The starting design was a nanobody placed against the bacterial small ribosomal subunit protein uS19, a component of the ribosome's small subunit. Residues of both proteins were numbered sequentially along the chains shown here.

Target sequence, uS19: MARSLKKPPFVGRDVYRKLKSVLDRDSSTTGRNGFDTKSRATTILPEMIGLTIGIHNGMSFVQVFITEEMVGDKLGMYAPTRKFVKHAGDRKS

Starting binder sequence: QVQLQESGGGLVQPGGSLRLSCAASGTLLRTYLSGWYRQAPGKERELVASIFYDGYTLYAESVEGRFTISRDNVKNTLYLQMNSLKPEDTAMYYCRDHRYRSWGQGTQVTVSS

Co-folded model of the target and the binder:
Amino acid sequence: MARSLKKPPFVGRDVYRKLKSVLDRDSSTTGRNGFDTKSRATTILPEMIGLTIGIHNGMSFVQVFITEEMVGDKLGMYAPTRKFVKHAGDRKS
Amino acid sequence: QVQLQESGGGLVQPGGSLRLSCAASGTLLRTYLSGWYRQAPGKERELVASIFYDGYTLYAESVEGRFTISRDNVKNTLYLQMNSLKPEDTAMYYCRDHRYRSWGQGTQVTVSS
Repeated sequence: MARSLKKPPFVGRDVYRKLKSVLDRDSSTTGRNGFDTKSRATTILPEMIGLTIGIHNGMSFVQVFITEEMVGDKLGMYAPTRKFVKHAGDRKS
Repeated sequence: QVQLQESGGGLVQPGGSLRLSCAASGTLLRTYLSGWYRQAPGKERELVASIFYDGYTLYAESVEGRFTISRDNVKNTLYLQMNSLKPEDTAMYYCRDHRYRSWGQGTQVTVSS
């Protein structure tokens, strides 16, 4: 699967380190099965499936459970930045 | 189910080389074989090397520059090339499937003069 410019998918350095930490965790049930990151441009890797990742949207970390169909998308796709005002009637039906 | 089989261990002199292999059967995607671990007698299990889906690798400090992890996606096989072996590398070596967090039975590596 080649891309036009042969560029690898972007993954933030903090994501690799945090992912390694979660994957290296001994069979402890006391640790969180996931981590937080501000790296919204990170491509979701298959190793992330089953984790709950907190993705920063500019205000807080939105907790997102990673599923198989999400692989290849950017993390930020699942934590939209919140700079709009939504009319109340628009959400009610 | 994923079943893991490590191989390639053995007895080797200091400075020698070995190449470990881990083959998986069943429904294995290349992202399921992600790392090598080792456990020496009287020590805790430790990570030796990891490889991510995109090919990014991480190594334990004690093996960096001497060990190389790689993956053959055609054969669904994970490798660990171990060069410049030292007695402290003596351990049972395990591959791990990250998705099911399964362990193989291991392959013994013994480095002695």

The binder sat across two helical stretches of the target, one running from Arg13 to Asp24 and the other including Pro46 and Glu47, with Pro9, Arg25 and Leu45 in nearby loops. Its second binding loop (CDR2) made most of the contact. Phe52 packed against the target's Tyr16, Leu19, Leu45 and Glu47; Tyr53 packed on Pro46, and its backbone hydrogen-bonded to Glu47; Asp54 packed on Pro9, Tyr16 and Leu45 and hydrogen-bonded to Tyr16; Tyr56 packed on Tyr16. In the third loop (CDR3), Arg96 hydrogen-bonded to the backbone of target Leu23, His98 packed on Leu23, and Arg101 hydrogen-bonded to target Asn33. Two framework residues contributed as well: Tyr37 hydrogen-bonded to Asp24, and Leu47 packed on Lys20. Structures and outcomes alike were computed rather than measured, so every effect on binding described here is a prediction.

The first mutant combined Tyr32 to Val in CDR1 with Ile51 to Gly and Phe52 to Tyr in CDR2. Its modelled interface deteriorated sharply, and the starting design remained the template. Before the changes, Tyr32 had no lasting contact with the target and Ile51 only grazed Glu47, whereas Phe52 was a central packing residue. The mutant had no reliable placement, so its new contacts could not be read. The hydroxyl of Tyr52 may have suited a largely greasy contact poorly, but the three changes were not separated.

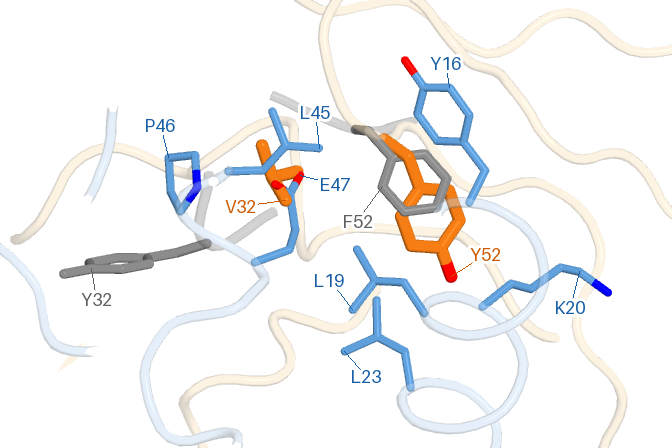
Phe52 to Tyr and Tyr32 to Val laid onto the earlier pose, with old side chains gray, new ones orange, and target residues Tyr16, Leu19, Lys20, Leu23, Leu45, Pro46 and Glu47 blue. In every panel, a dashed line is a polar contact in that particular model; the text follows the consensus of the predictions, so the two can differ.

The next mutant carried Leu33 to Ala in CDR1, Asp54 to Ser in CDR2 and Arg99 to Tyr in CDR3. The modelled interface improved, and this became the template. Residue 33, previously without a steady contact, now packed on Glu47 and hydrogen-bonded to it through its backbone. Ser54 kept the hydrogen bond to Tyr16 and the packing on Pro9, but gave up packing on Tyr16 and Leu45. Residue 99 touched nothing steadily before or after. Elsewhere, Tyr32 gained a hydrogen bond to the backbone of Glu47, Phe52 reached Lys20, and Arg101 lost Asn33. Removing the negative charge of Asp54 near Glu47 may have helped, though the gain belonged to the set.

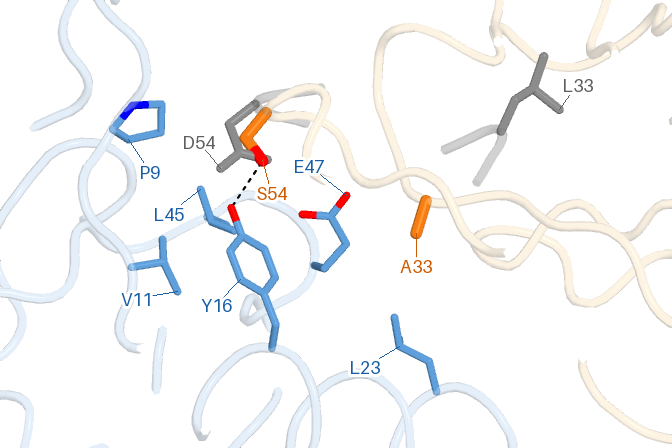
Asp54 to Ser and Leu33 to Ala beside target residues Pro9, Val11, Tyr16, Leu23, Leu45 and Glu47.

Phe52 to Ile was then paired with Arg101 to Tyr in CDR3. The modelled interface deteriorated sharply, and the template was kept. Phe52 had been packing on Tyr16, Leu19, Lys20 and Glu47, while Arg101 had no steady partner in this template. No dependable arrangement was predicted for the mutant. Isoleucine is greasy but lacks an aromatic ring, which may have cost packing at position 52; the part played by Tyr101 stayed unknown.

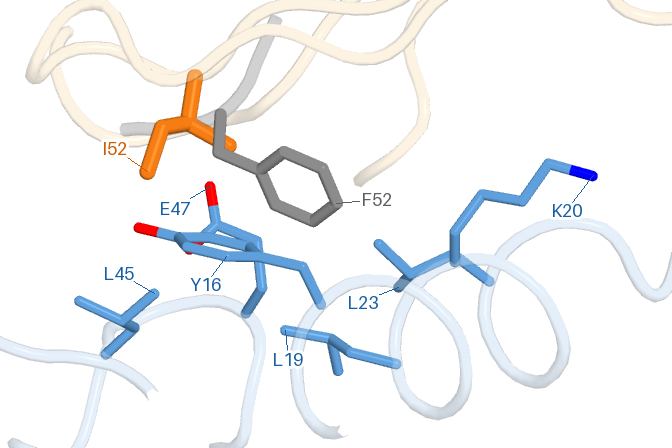
Phe52 to Ile laid onto the earlier pose, near target residues Tyr16, Leu19, Lys20, Leu23, Leu45 and Glu47.

Another mutant joined Phe52 to Tyr with Ser54 to Gly, both in CDR2. Again the modelled interface deteriorated sharply, leaving the template in place. Ser54 had packed on Pro9 and hydrogen-bonded to Tyr16. Glycine has no side chain with which to keep that bond, a likely handicap, while Tyr52 again put a polar group where Phe52 had packed. The model offered no trustworthy pose in which to tell the two effects apart.

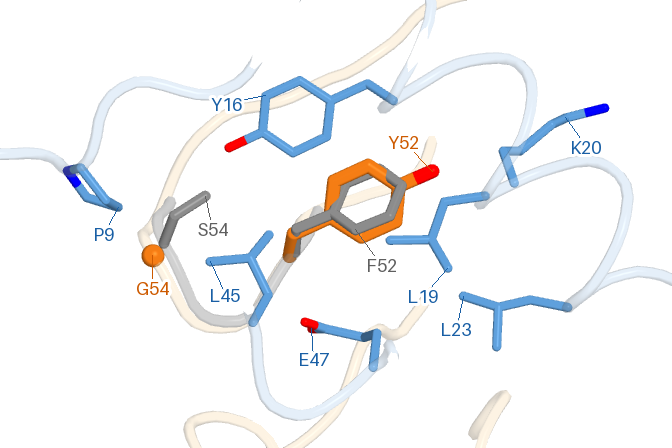
Phe52 to Tyr and Ser54 to Gly laid onto the earlier pose, near target residues Pro9, Tyr16, Leu19, Lys20, Leu23, Leu45 and Glu47.

Tyr32 to His in CDR1 and Arg96 to Lys in CDR3 were tried together. The modelled interface deteriorated sharply, and neither change was retained. Tyr32 had packed on Pro46 and Glu47 and hydrogen-bonded to the backbone of Glu47; Arg96 had hydrogen-bonded to the backbone of Leu23. The mutant's position on the target was too uncertain to show what replaced these contacts. Lysine preserved the positive charge of Arg96, so charge alone did not account for the result.

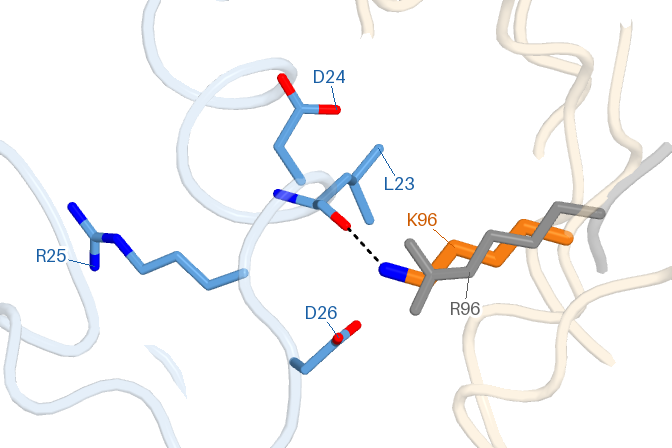
Arg96 to Lys beside target residues Leu23, Asp24, Arg25 and Asp26.

Thr31 to Ser in CDR1 was next combined with Arg101 to Gly in CDR3. The modelled interface deteriorated sharply, and the template stood. Residue 31 brushed Pro46 both before and after, and residue 101 had no steady contact in either case. The visible loss was indirect: Tyr32 no longer hydrogen-bonded to the backbone of Glu47. That loss alone seemed a thin explanation for so large a drop.

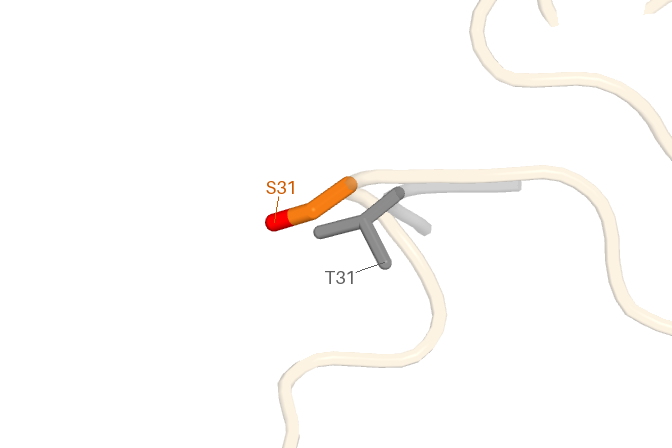
Thr31 to Ser, with no target residue close enough to be drawn.

Leu58 to Asp in CDR2 and His98 to Leu in CDR3 followed. The modelled interface improved, and both changes entered the template. Leu58 had packed on Tyr16 and Lys20; Asp58 dropped Tyr16 but formed a salt bridge with Lys20 while still packing on it. At position 98, packing on Leu23 thinned to a light touch. Arg101 gained a hydrogen bond to the backbone of Arg25. The pairing of opposite charges at Lys20 was the likeliest source of the gain, although the two changes were not tested apart.

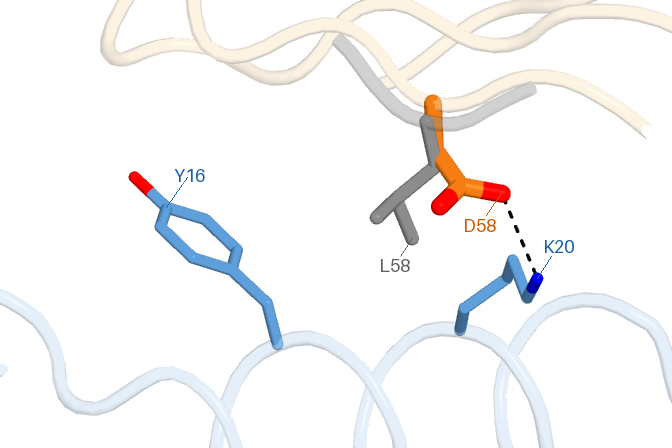
Leu58 to Asp beside target residues Tyr16 and Lys20.

Ala33 to Leu, restoring the starting residue in CDR1, was made with Tyr53 to Ser in CDR2. The modelled interface improved once more, and this mutant became the template. Leu33 kept the contacts of Ala33 with Glu47, including the backbone hydrogen bond, and added packing on Leu23. Tyr53 had packed on Leu5 and Pro46 and hydrogen-bonded to the backbone of Leu5. Ser53 lost Leu5 but kept Pro46 and the backbone hydrogen bond to Glu47, and added a side-chain hydrogen bond to Glu47. Leu47 no longer packed on Asp24. The small, polar serine may have suited Glu47, but the contribution of Leu33 was not isolated.

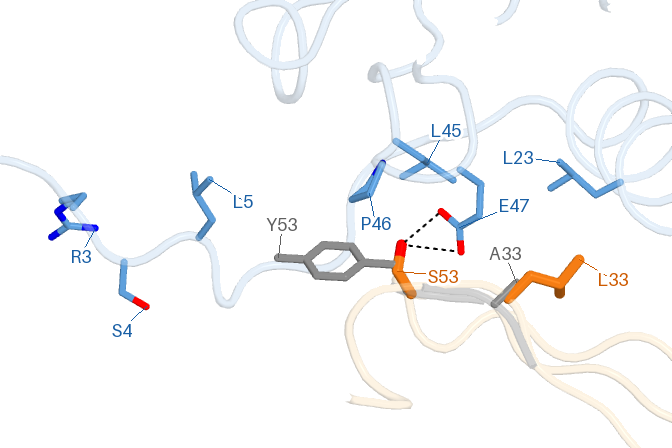
Tyr53 to Ser and Ala33 to Leu beside target residues Arg3, Ser4, Leu5, Leu23, Leu45, Pro46 and Glu47.

Leu33 to Ala was then combined with Tyr100 to Arg in CDR3. The modelled interface was essentially unchanged, and the template was kept. Ala33 gave up packing on Leu23 but held Glu47, while residue 100 had no steady contact before or after. Tyr32 lost Leu23 and its hydrogen bond to the backbone of Glu47, and Phe52 lost Glu47. In return, Tyr99 packed on Glu47 and hydrogen-bonded to the backbone of Ile49. These gains may have offset the losses.

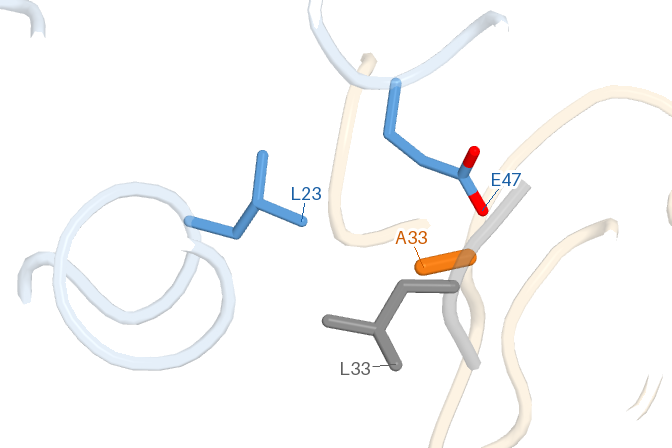
Leu33 to Ala beside target residues Leu23 and Glu47.

A triple mutant brought together Leu29 to Val and Thr31 to Ser in CDR1 and Arg101 to Gly in CDR3. The modelled interface deteriorated sharply, and the template did not change. Residue 29 had no steady contact in either form, and residue 31 lost its faint touch on Pro46. Arg101 had hydrogen-bonded to the backbone of Leu23 and Arg25; glycine, without a side chain, could not. Tyr32 also lost Leu23 and Glu47. The missing arginine contacts probably mattered, but the changes came as a group.

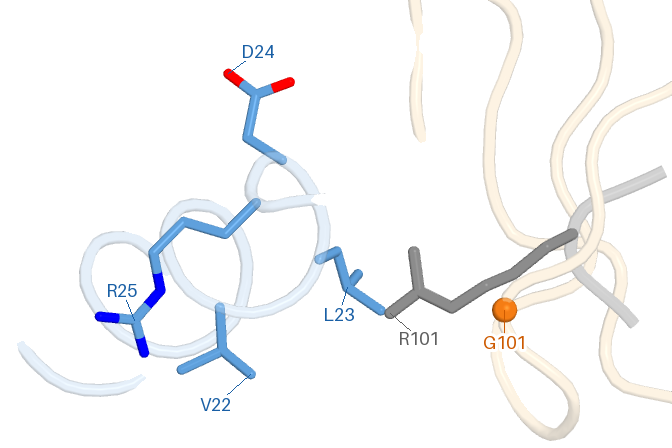
Arg101 to Gly beside target residues Val22, Leu23, Asp24 and Arg25.

Thr31 to Ser, Leu33 to Ala and Tyr100 to Arg were made together. The modelled interface held level, and nothing was carried forward. Ser31 still brushed Pro46, and Ala33 kept Glu47 but not Leu23. As in the earlier mutant with Ala33 and Arg100, Tyr32 and Phe52 lost contacts while Tyr99 gained Glu47 and the backbone of Ile49; Leu47 also regained packing on Asp24. Threonine and serine both carry a small hydroxyl side chain, which may explain why adding Ser31 made little difference.

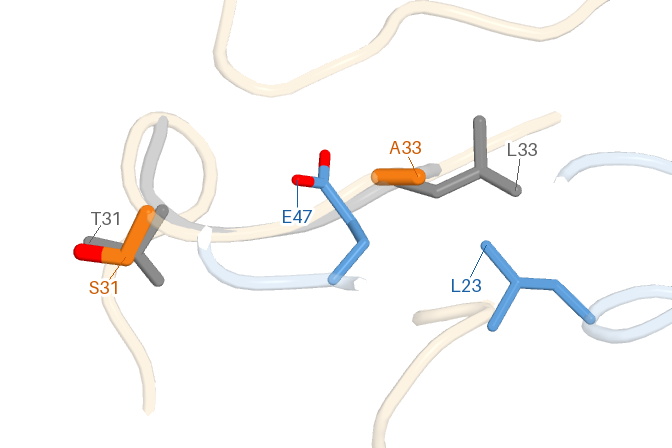
Leu33 to Ala and Thr31 to Ser beside target residues Leu23 and Glu47.

Ser50 to Glu and Ser54 to Gln in CDR2 were joined with Arg101 to Phe in CDR3. The modelled interface deteriorated sharply, and the template was retained. Ser50 had just met Lys20, Ser54 had packed on Pro9 and hydrogen-bonded to Tyr16, and Arg101 had hydrogen-bonded to the backbone of Leu23 and Arg25. No settled pose emerged for the mutant. Phenylalanine cannot make arginine's side-chain hydrogen bonds, a plausible part of the loss, but blame could not be divided among the three.

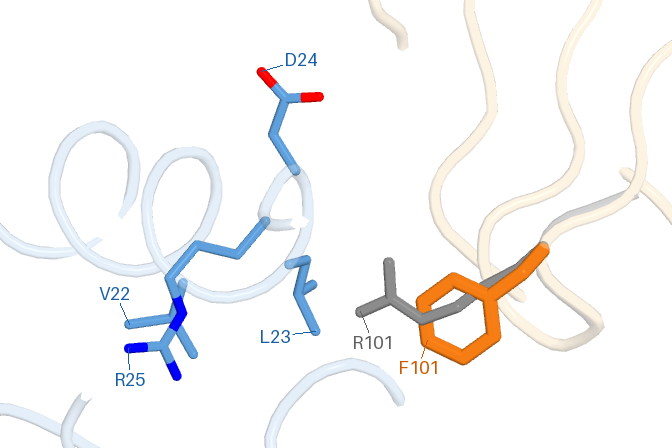
Arg101 to Phe laid onto the earlier pose, near target residues Val22, Leu23, Asp24 and Arg25.

Tyr100 to Arg and Arg101 to Gly placed two changes side by side in CDR3. The modelled interface stayed about the same, so the template remained. Gly101 lost the hydrogen bonds to the backbone of Leu23 and Arg25, and Arg100 found no steady partner. Tyr32 and Phe52 again lost contacts, while Tyr99 took up Glu47 and the backbone of Ile49. Arg100 kept a positive charge next to the vacated position, which may have softened the loss of Arg101.

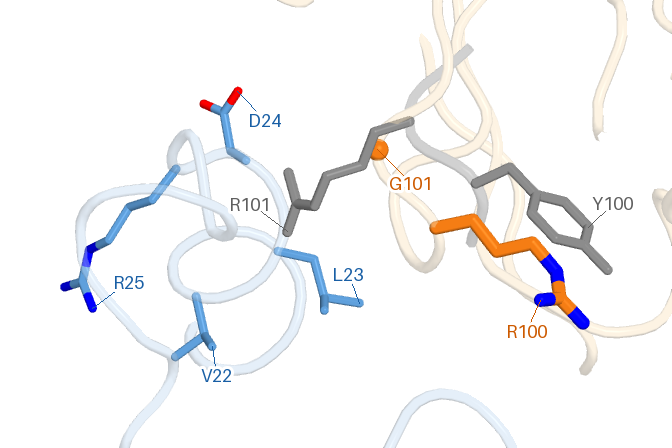
Arg101 to Gly and Tyr100 to Arg beside target residues Val22, Leu23, Asp24 and Arg25.

Leu33 to Thr in CDR1 was paired with Tyr56 to Asp in CDR2. The modelled interface deteriorated sharply, and the template was unchanged. Thr33 kept every contact of Leu33 and added a side-chain hydrogen bond to Glu47. Tyr56 had packed on Arg13 and Tyr16 and hydrogen-bonded to Arg13; Asp56 packed on and hydrogen-bonded to Tyr16 only. Ser54 also lost Pro9. Losing the large aromatic side chain at position 56 may have hurt, but the contacts did not fully explain the size of the drop.

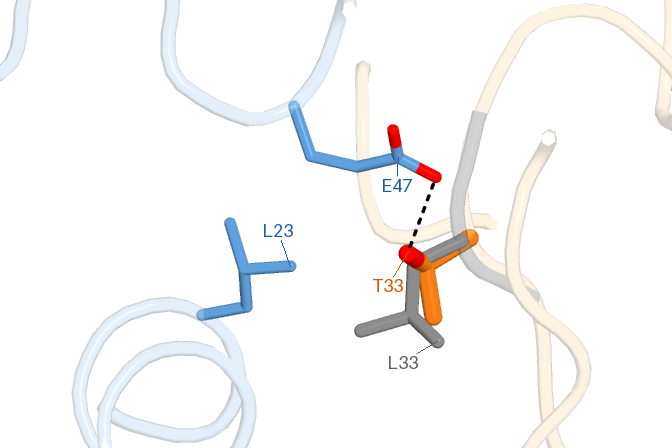
Leu33 to Thr beside target residues Leu23 and Glu47.

Phe52 to Val was combined with Leu98 to Phe in CDR3. The modelled interface deteriorated sharply, and the template was kept. Val52 retained only Tyr16, losing Leu19, Lys20 and Glu47, while Phe98 packed more firmly on Leu23. The whole binder shifted: Arg30 packed on Pro46 and formed a salt bridge with Glu68, and Tyr32 exchanged Leu23 and Glu47 for Leu45. Valine was probably too small to fill the place of Phe52, though the shift may also have owed something to Phe98.

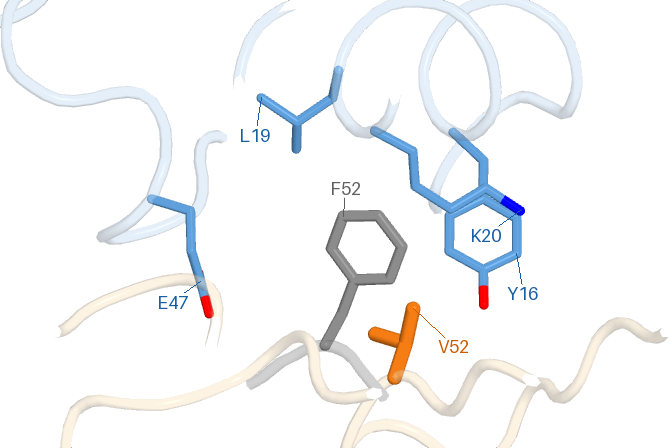
Phe52 to Val beside target residues Tyr16, Leu19, Lys20 and Glu47.

Thr31 to Ser, Tyr100 to Arg and Arg101 to Gly were assembled in one mutant. The modelled interface was again about level, and the template stood. Gly101 lost the backbone of Leu23 and Arg25, and residues 100 and 101 merely skimmed Ser27. Arg96 gained a hydrogen bond to the backbone of Asp24, and Tyr99 packed on Glu47 and formed a backbone hydrogen bond to Arg32, against familiar losses at Tyr32 and Phe52. The new contacts may have balanced the old.

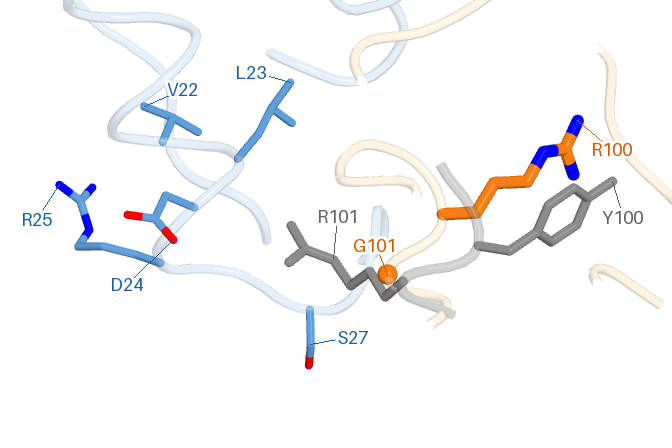
Arg101 to Gly and Tyr100 to Arg beside target residues Val22, Leu23, Asp24, Arg25 and Ser27.

The best design overall was therefore the mutant that introduced Leu33 and Ser53. Its modelled interface was far better than that of the starting design, from which it differed by Ser53, Ser54, Asp58, Leu98 and Tyr99; Leu33 was the original residue restored.

Best binder sequence: QVQLQESGGGLVQPGGSLRLSCAASGTLLRTYLSGWYRQAPGKERELVASIFSSGYTDYAESVEGRFTISRDNVKNTLYLQMNSLKPEDTAMYYCRDLYYRSWGQGTQVTVSS

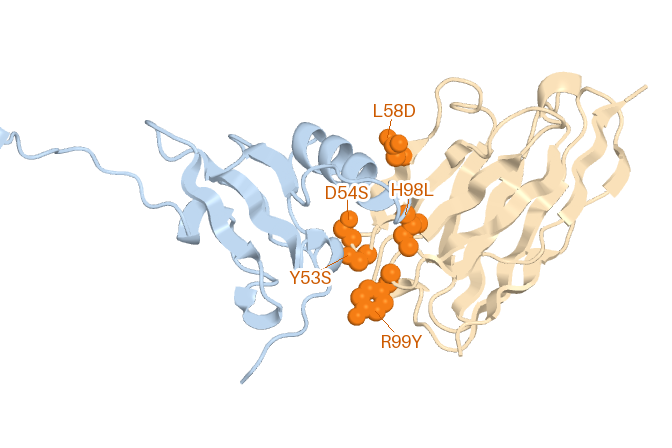
The whole complex, with the target pale blue, the binder pale orange, and the side chains that differ from the start as orange spheres.

For this target, the predictions favored an aromatic, non-polar Phe52 over Tyr16, Leu19, Lys20 and Glu47. Tyrosine, isoleucine and valine all appeared in mutants that deteriorated sharply, though always with other changes. Around it, they favored small, polar Ser53 near Pro46 and Glu47, Ser54 near Pro9 and Tyr16, and acidic Asp58 opposite Lys20. Glycine and glutamine at position 54 appeared only in failing combinations. Tyr56 also looked worth keeping for Arg13 and Tyr16, since its one replacement, aspartate, accompanied a sharp decline.

Position 33 seemed to need mainly its backbone hydrogen bond to Glu47: leucine and alanine both served, while threonine was tested only alongside Asp56. Tyr32 was best left alone, because valine and histidine both came with sharp losses, yet some of its contacts could vanish without harm when others replaced them. Ser31 was tolerated in two level mutants.

In CDR3, the predictions favored arginine at position 96, with lysine tested only in a failing pair, and at position 101, facing the backbone of Leu23 and Arg25. Glycine, tyrosine and phenylalanine at 101 went with sharp losses except when Arg100 accompanied glycine, a hint of compensation rather than proof. Leu98 was acceptable with only light contact, and the value of Tyr99 was never isolated. Framework residues Tyr37 and Leu47, which met Asp24 and Lys20, were never changed. Above all, the predictions advised against trimming or adding polarity to Phe52, and against giving up Arg101 without another arginine beside it.